Edits to a helical minibinder against a tail assembly chaperone

The target is a tail assembly chaperone from Gammaproteobacteria, and the sequence used may represent a single domain of it.

Target sequence: MAKTPKSKETQKASTTQEDSNTPEVPKPTKVSLLDVKAGSLVSEIRDDTVSFYHNGEEFEVDIRIKQLPFEVTDDLHKRMNNKEDVTFEWISKALVDDKGDRLFTEQQVRDTFVQAMGSAIFDKVWGLDNIKKAVEKEAAKKKKVS

The binder is a helical protein of 74 residues.

Starting binder sequence: GAIEEAKEYLDSGENPHFAIINAIEYIIIAIENGDDDEEIFKEAREYFKKALKKATGLSDSLKELIKKAIELLQ

Folding the sequences together gives this model.
Amino acid sequence: MAKTPKSKETQKASTTQEDSNTPEVPKPTKVSLLDVKAGSLVSEIRDDTVSFYHNGEEFEVDIRIKQLPFEVTDDLHKRMNNKEDVTFEWISKALVDDKGDRLFTEQQVRDTFVQAMGSAIFDKVWGLDNIKKAVEKEAAKKKKVS
Amino acid sequence: GAIEEAKEYLDSGENPHFAIINAIEYIIIAIENGDDDEEIFKEAREYFKKALKKATGLSDSLKELIKKAIELLQ
């Protein structure tokens, strides 16, 4: 009886089963330290669409967000902890154009963003969606155990 | 550690956006590291519930994240 119970295999296709009690804990993507040393993670640029309301009207803006390295984000977090307002600087470092170059200076962010847009973009920039995914992953672990 | 950093933000009461963001991030880091502190998680739930009741100045996306964080810490 040396049957490995791999029926169904390890399914990771979690696309259309959201309305059941099916666990959706995705398997981690493996990355090599050589790829990390070459900057694979910090070279990642993601496209996103941000929605916000301004004067009762809904707007959408497409943005490109560059993954900042840990030293930069760690510094920004520590300065925020020391009550420095780093929002405009953080946005200016993370938003990039089609070539991956910074799209805005910090002053341009200060001068041209309305509050609702700045707030919504900052949520995407510092990684709100990544924290949402982390919360959902931990919640899925609890549902799987219970 | 991440728990001590989270506690600093939970106790501060200053600039709710920055404090809330930092508290959530450090709590998630603590959970990911397996750093289990029931007293801090209870304090975090209460802090986040108060933040939702204020309602002013929080983006809709942040409010949804706070609700999910409360559910996670149940």

The site is largely helical. One part runs from H77 to T87 of the target and includes a charged loop. The other runs from Q115 to K142, where the nonpolar W126, L128, I131 and V135 lie among charged residues such as D123 and E136. The starting binder addresses it mainly through helices 2 and 4. All structures and outcomes here are computed rather than measured, so every statement about binding is a prediction. Edits always refer to the binder, and each variant is compared with the parent sequence, the best design up to that point.

For the I21→V + L72→V variant, the predicted strength of binding shrinks. In the parent, I21 on helix 2 rests against the target's W126, while L72 on helix 4 lies across its V135, E138, A139 and K142. The variant has no reliable bound pose. Shortening two nonpolar side chains may leave too little surface in contact, though neither edit is tested alone.

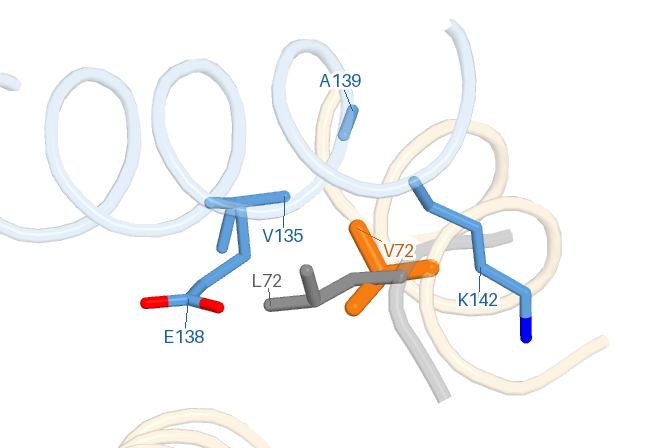
L72→V beside target residues V135, E138, A139 and K142, with the old side chain gray, the new one orange and the target's residues blue. In every panel, a dashed line is a polar contact in that particular model; only those that persist from model to model count as bonds in the text.

Grafting E14→L + L65→E onto the parent sequence loosens its predicted grip on the target. The binder's loop residue E14 forms a salt bridge with the target's K83, and L65 on helix 4 sits among the target's L128, I131, K132 and V135. Again no dependable pose emerges. The edits remove an ion pair and put a charge against a mostly nonpolar patch, and either could be costly.

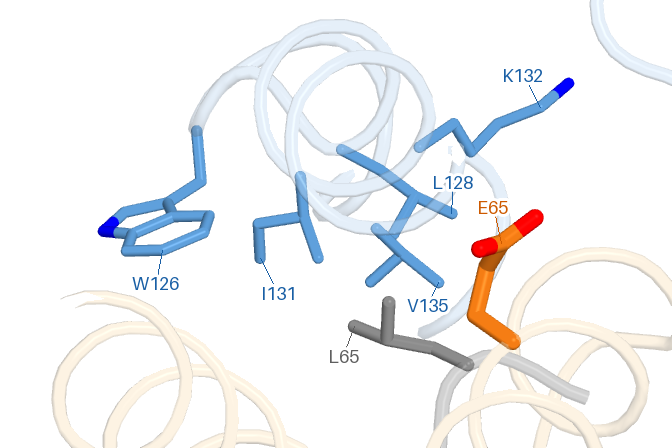
L65→E with target residues W126, L128, I131, K132 and V135.

Should N15→Q + I21→R + E25→R + A69→M be made, recognition of the target is expected to improve greatly. The pose shifts. Where I21 reached only the target's W126, R21 lies along M80, F122 and W126 and forms a salt bridge with D123. Arginine plausibly suits this spot because its long stem can cover aromatic rings while its charged tip meets the acid. Its helix 2 neighbour R25 rests on the target's H77, whereas E25 touched I131. On helix 4, M69 settles against the target's V135, which alanine only grazed, and loop position 15 makes no lasting contact before or after. The credit cannot be divided, and all four edits enter the parent sequence.

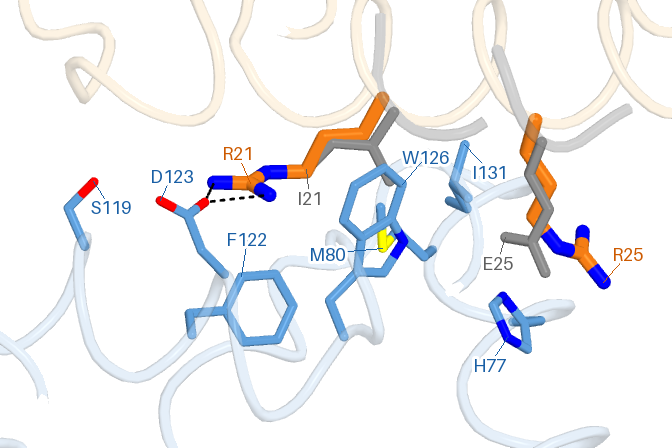
I21→R and E25→R with target residues H77, M80, F122, D123, W126 and I131.

For the R25→A + K68→I variant, predicted binding weakens sharply. A25 touches the target's W126 instead of H77. On helix 4, I68 meets the target's V135 but gives up the lysine's contact with K132 and its salt bridge to E136. The new nonpolar contacts apparently do not replace what the two long, basic side chains supply.

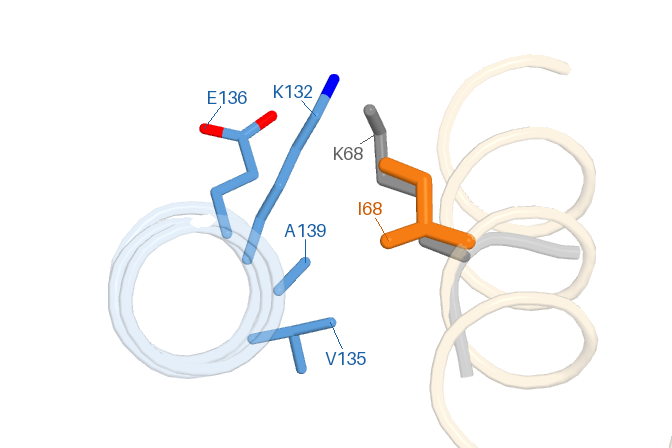
K68→I with target residues K132, V135, E136 and A139.

Grafting S61→R + L65→D onto the parent greatly loosens its modelled hold. Both helix 4 residues originally touch the target's L128, and with two charges in their place the binder finds no credible pose. As with glutamate earlier, an acid at position 65 probably suits the nonpolar patch poorly, although the bulky R61 may contribute.

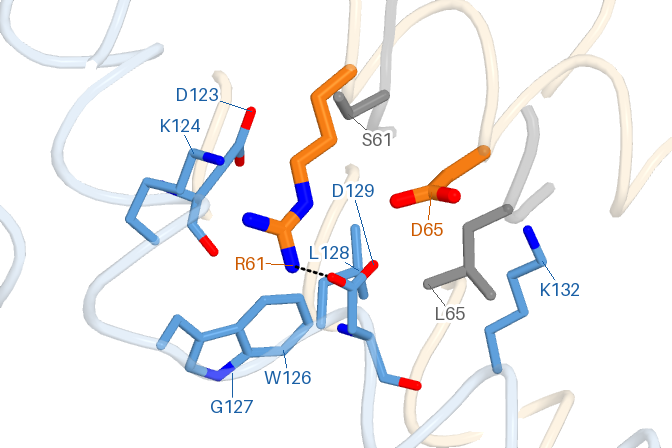
S61→R and L65→D with target residues D123, W126, L128, D129 and K132.

Should R25→N + S61→L be made, predicted recognition deteriorates markedly. N25 leaves the target's H77 for W126 and I131, while L61 retains the serine's contact with L128. The binder's E64 also comes close to the target's E136, pairing like charges. As with alanine, a shorter residue at position 25 no longer meets H77, which may explain part of the decline.

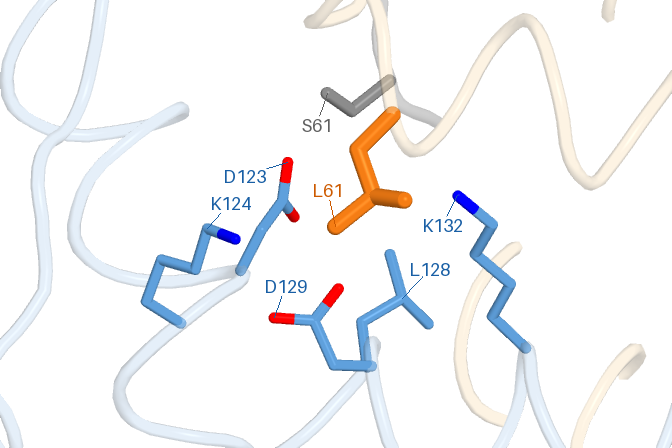
S61→L with target residues D123, K124, L128, D129 and K132.

For the Y26→L + L72→F variant, computed binding strength falls steeply. Position 26 on helix 2 only brushes the target's N81 in either form. F72 keeps the leucine's contacts and adds side-chain contact with the target's K142, but the binder's I28 loses the target's A134 and E138. The larger ring may disturb neighbouring packing, though the contacts do not settle the cause.

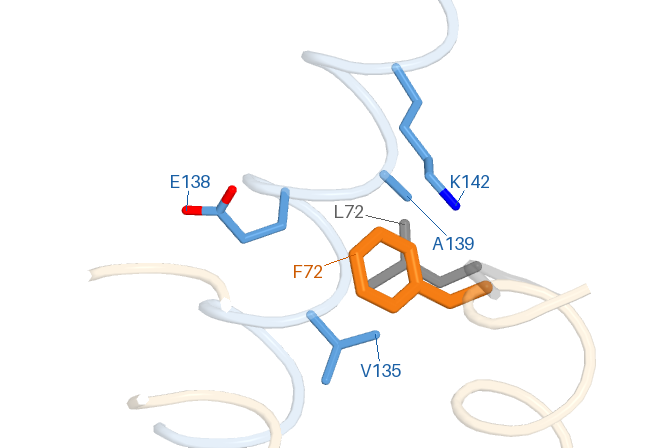
L72→F with target residues V135, E138, A139 and K142.

Grafting Y9→S + S59→T onto the parent tightens its predicted grip. On helix 1, S9 keeps one of the tyrosine's two hydrogen bonds to the target's N81, and the binder's E5 gains another. In a loop, T59 preserves the serine's hydrogen bond to the target's D123 and now also nestles against S119 and D123. Threonine's extra methyl group may add packing without sacrificing the hydroxyl. Both edits are carried forward, although R21 no longer touches the target's M80.

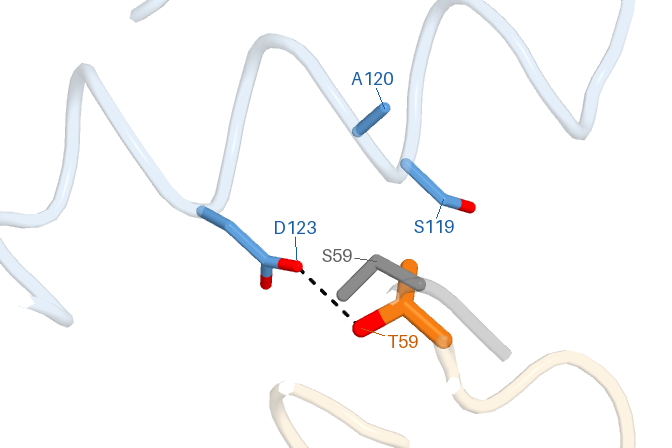
S59→T with target residues S119, A120 and D123.

Should E5→K + E32→K be made, recognition is predicted to continue essentially unaltered. K5 on helix 1 loses the glutamate's hydrogen bonds to the target's N81. K32 on helix 2 still touches the target's E138 and removes a like-charge pairing, but forms no salt bridge. The effects may cancel or may both be small, and the parent is retained.

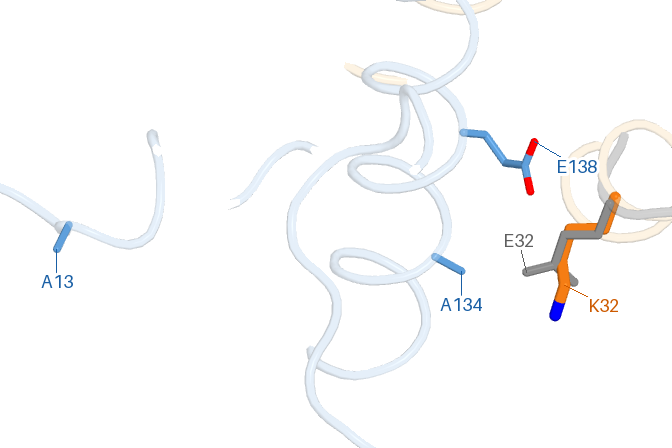
E32→K with target residues A134 and E138.

For the R21→N + E64→L variant, the expected strength of binding shrinks considerably. N21 keeps the target's W126 but loses F122 and the salt bridge to D123, and the pose shifts. Since E64 on helix 4 hardly touches the target and L64 makes no stable contact, losing the arginine is the likelier cause.

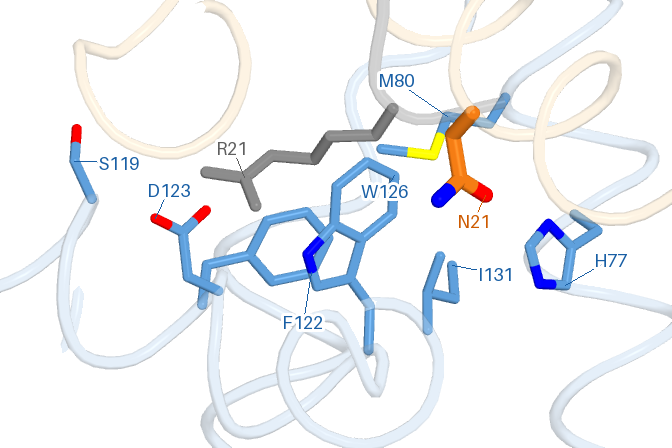
R21→N with target residues M80, F122, D123 and W126.

Grafting N22→Q + Y26→E + G57→S + L72→E onto the parent substantially weakens its predicted hold. On helix 2, Q22 still contacts the target's H77, M80 and N81 but loses the asparagine's hydrogen bond to N81. E26 has no steady contact, and loop residue S57 remains marginal. E72 stops packing against the target's E138, as might be expected of two acids, but any of the four edits could contribute.

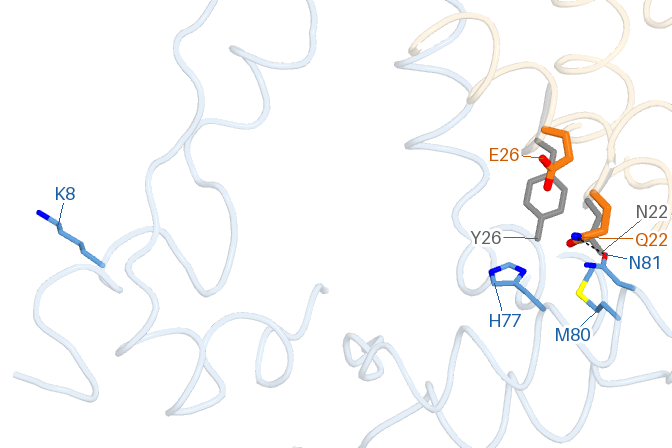
N22→Q and Y26→E with target residues H77, M80 and N81.

Should N22→M + L65→F + M69→I + Q74→M be made, modelled recognition deteriorates severely. M22 cannot reproduce the asparagine's hydrogen bonds and scarcely reaches the target's N81. F65 stays on the nonpolar patch but trades the target's W126 for V135, I69 loses V135, and terminal M74 loses a backbone hydrogen bond to K142. Nonpolar character alone seems insufficient without the appropriate shape and reach.

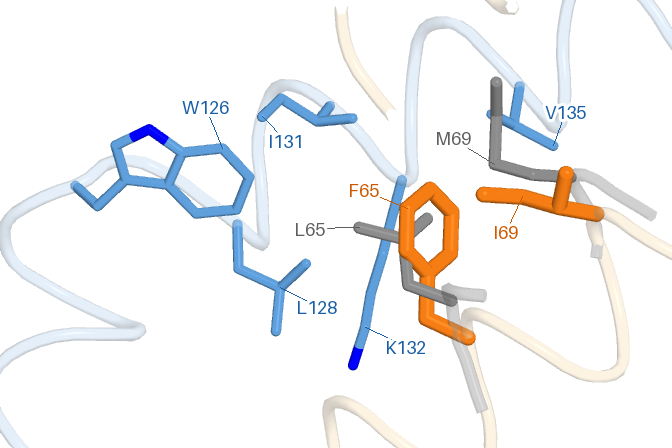
L65→F and M69→I with target residues W126, L128, I131, K132 and V135.

For the S12→K + I29→Q variant, predicted binding strength persists. Loop residue S12 only skims the target's K83, and neither K12 nor either residue at position 29 on helix 2 holds a contact. The hydrogen bonds from the binder's E5 and S9 to the target's N81, and from the binder's H17 to the target's T87, all disappear. Their loss here suggests that it does not by itself explain declines in other variants. The parent stands.

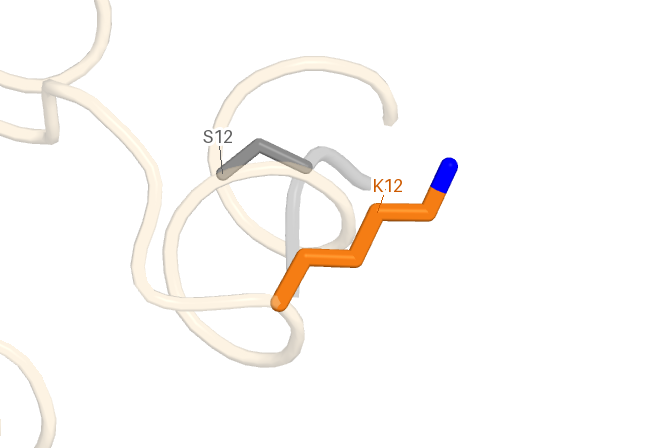
S12→K, with the old binder laid onto the new pose and no target residue close enough to be drawn.

Grafting R21→E + L72→F onto the parent greatly loosens its computed grip. E21 touches the target's W126 and I131 in a shifted pose, without the F122 contact or the salt bridge, and now carries the same charge as D123. F72 again rests on the target's K142, but this time loses the backbone hydrogen bond to it.

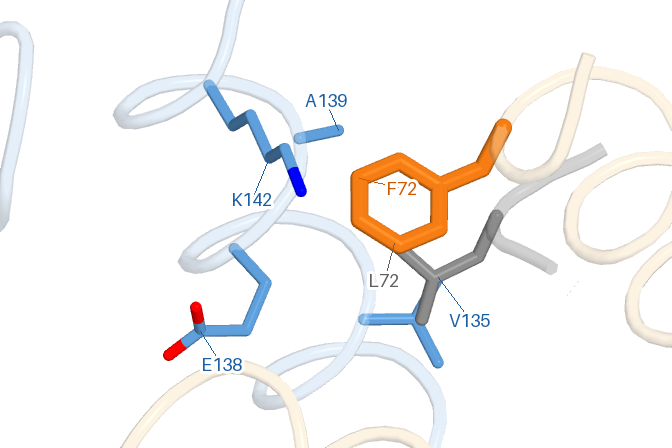
L72→F with target residues V135, E138, A139 and K142.

Should R21→S + I29→L be made, recognition is expected to deteriorate sharply. S21 retains only the target's W126, and the pose shifts once more. Position 29 makes no lasting contact and has already tolerated glutamine, so this variant points most clearly to the binder's R21 as an anchor.

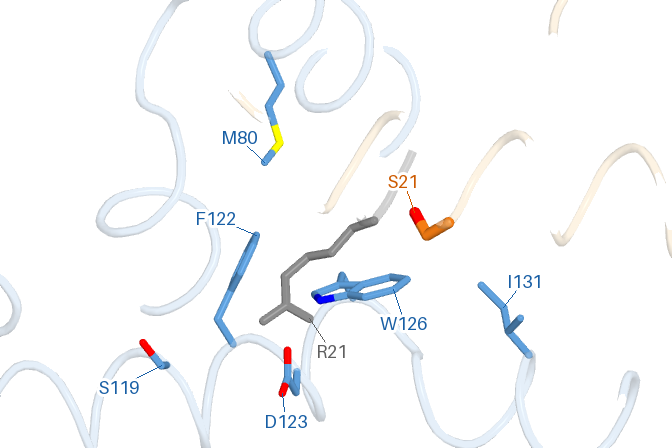
R21→S with target residues M80, F122, D123 and W126.

For the F18→Y + I28→W variant, predicted binding holds roughly steady. On helix 2, Y18 keeps the target's E84 and D85 but loses M80 and K83, while W28 covers the same A134, V135 and E138 as isoleucine. These positions appear to accept larger aromatic residues with no net benefit, and the edits are not kept.

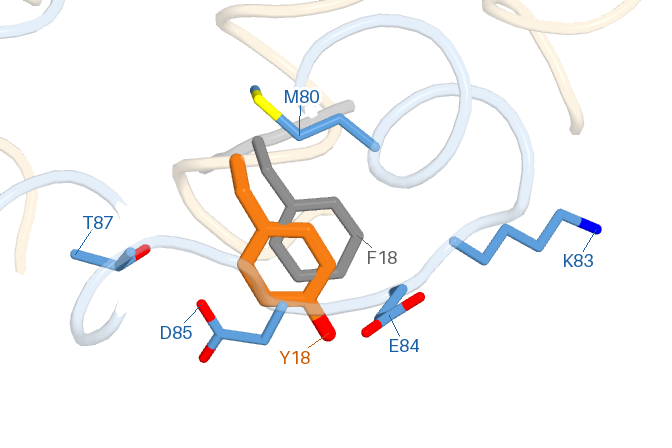
F18→Y with target residues M80, K83, E84, D85 and T87.

Grafting H17→P + K54→R onto the parent improves its predicted grip. P17 on helix 2 gives up the histidine's hydrogen bond to the target's T87 and its packing against T87 and F122. Position 54 on helix 3 has no steady contact in either form. Elsewhere, the binder's E8 and G57 gain backbone hydrogen bonds to the target's K83 and Q115, respectively. The edited residues' contacts do not explain the gain, although proline, near the start of its helix, might favor a useful backbone shape. Both edits are carried forward.

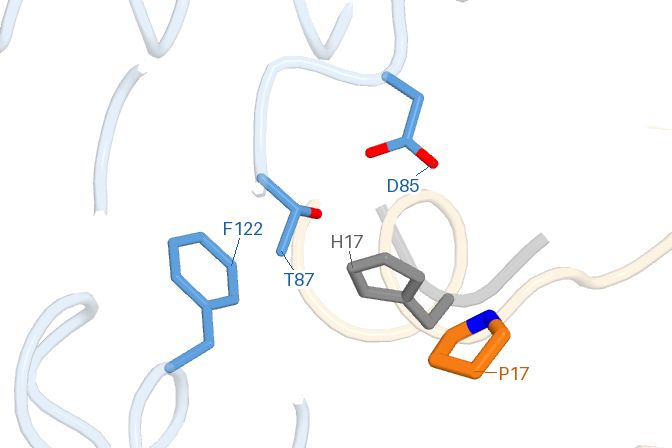
H17→P with target residues D85, T87 and F122.

Should F18→N + N22→I + R25→L + L65→V be made, predicted recognition deteriorates drastically. The edits replace the ring against the target's K83 to D85 loop, the hydrogen-bond partners of its N81 and H77, and the leucine on its nonpolar patch. No trustworthy pose remains, so the individual costs cannot be separated.

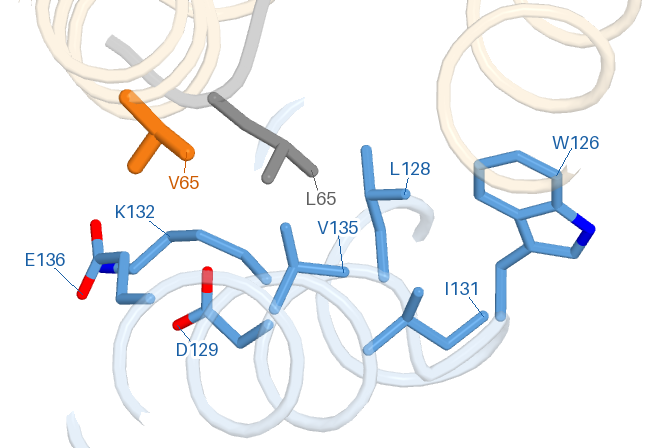
L65→V with target residues W126, L128, I131, K132 and V135.

The best design overall carries Y9→S + N15→Q + H17→P + I21→R + E25→R + K54→R + S59→T + A69→M. Its interface is modelled with confidence, and its predicted binding is far stronger than that of the starting binder.

Final binder sequence: GAIEEAKESLDSGEQPPFAIRNAIRYIIIAIENGDDDEEIFKEAREYFKKALKRATGLTDSLKELIKKMIELLQ

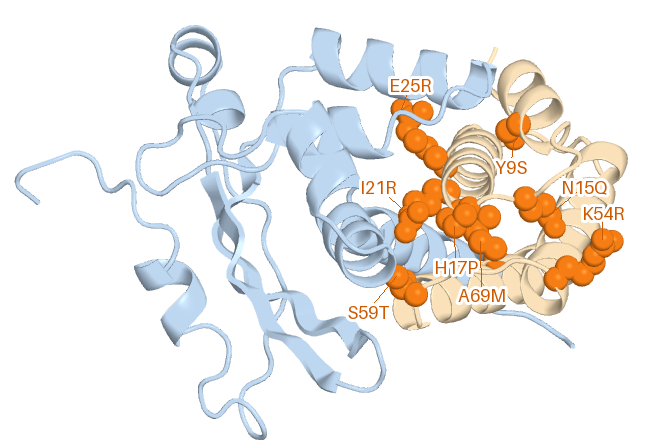
The whole final complex, with the target pale blue, the binder pale orange and the side chains that differ from the start as orange spheres.

The predictions favor a binder with long, basic side chains on helix 2. The best supported is arginine at position 21, spanning the target's F122 and W126 and pairing with D123. Arginine at 25 reaches the target's H77, asparagine at 22 hydrogen-bonds to N81, and an aromatic residue at 18 covers the adjoining loop. On helix 4, they favor leucine at 65 and methionine at 69 against the nonpolar surface around the target's L128 and V135, lysine at 68 opposite E136, and leucine at 72 against E138 and A139. Threonine at loop position 59 supplies a second partner for the target's D123.

Because edits always come in groups, these preferences remain inferences. The predictions argue against short or acidic residues at binder position 21, shorter residues at 25, and exchanging the leucines at 65 and 72 for acids, valine or phenylalanine. Binder positions 5, 12, 28, 29 and 32 appear more tolerant.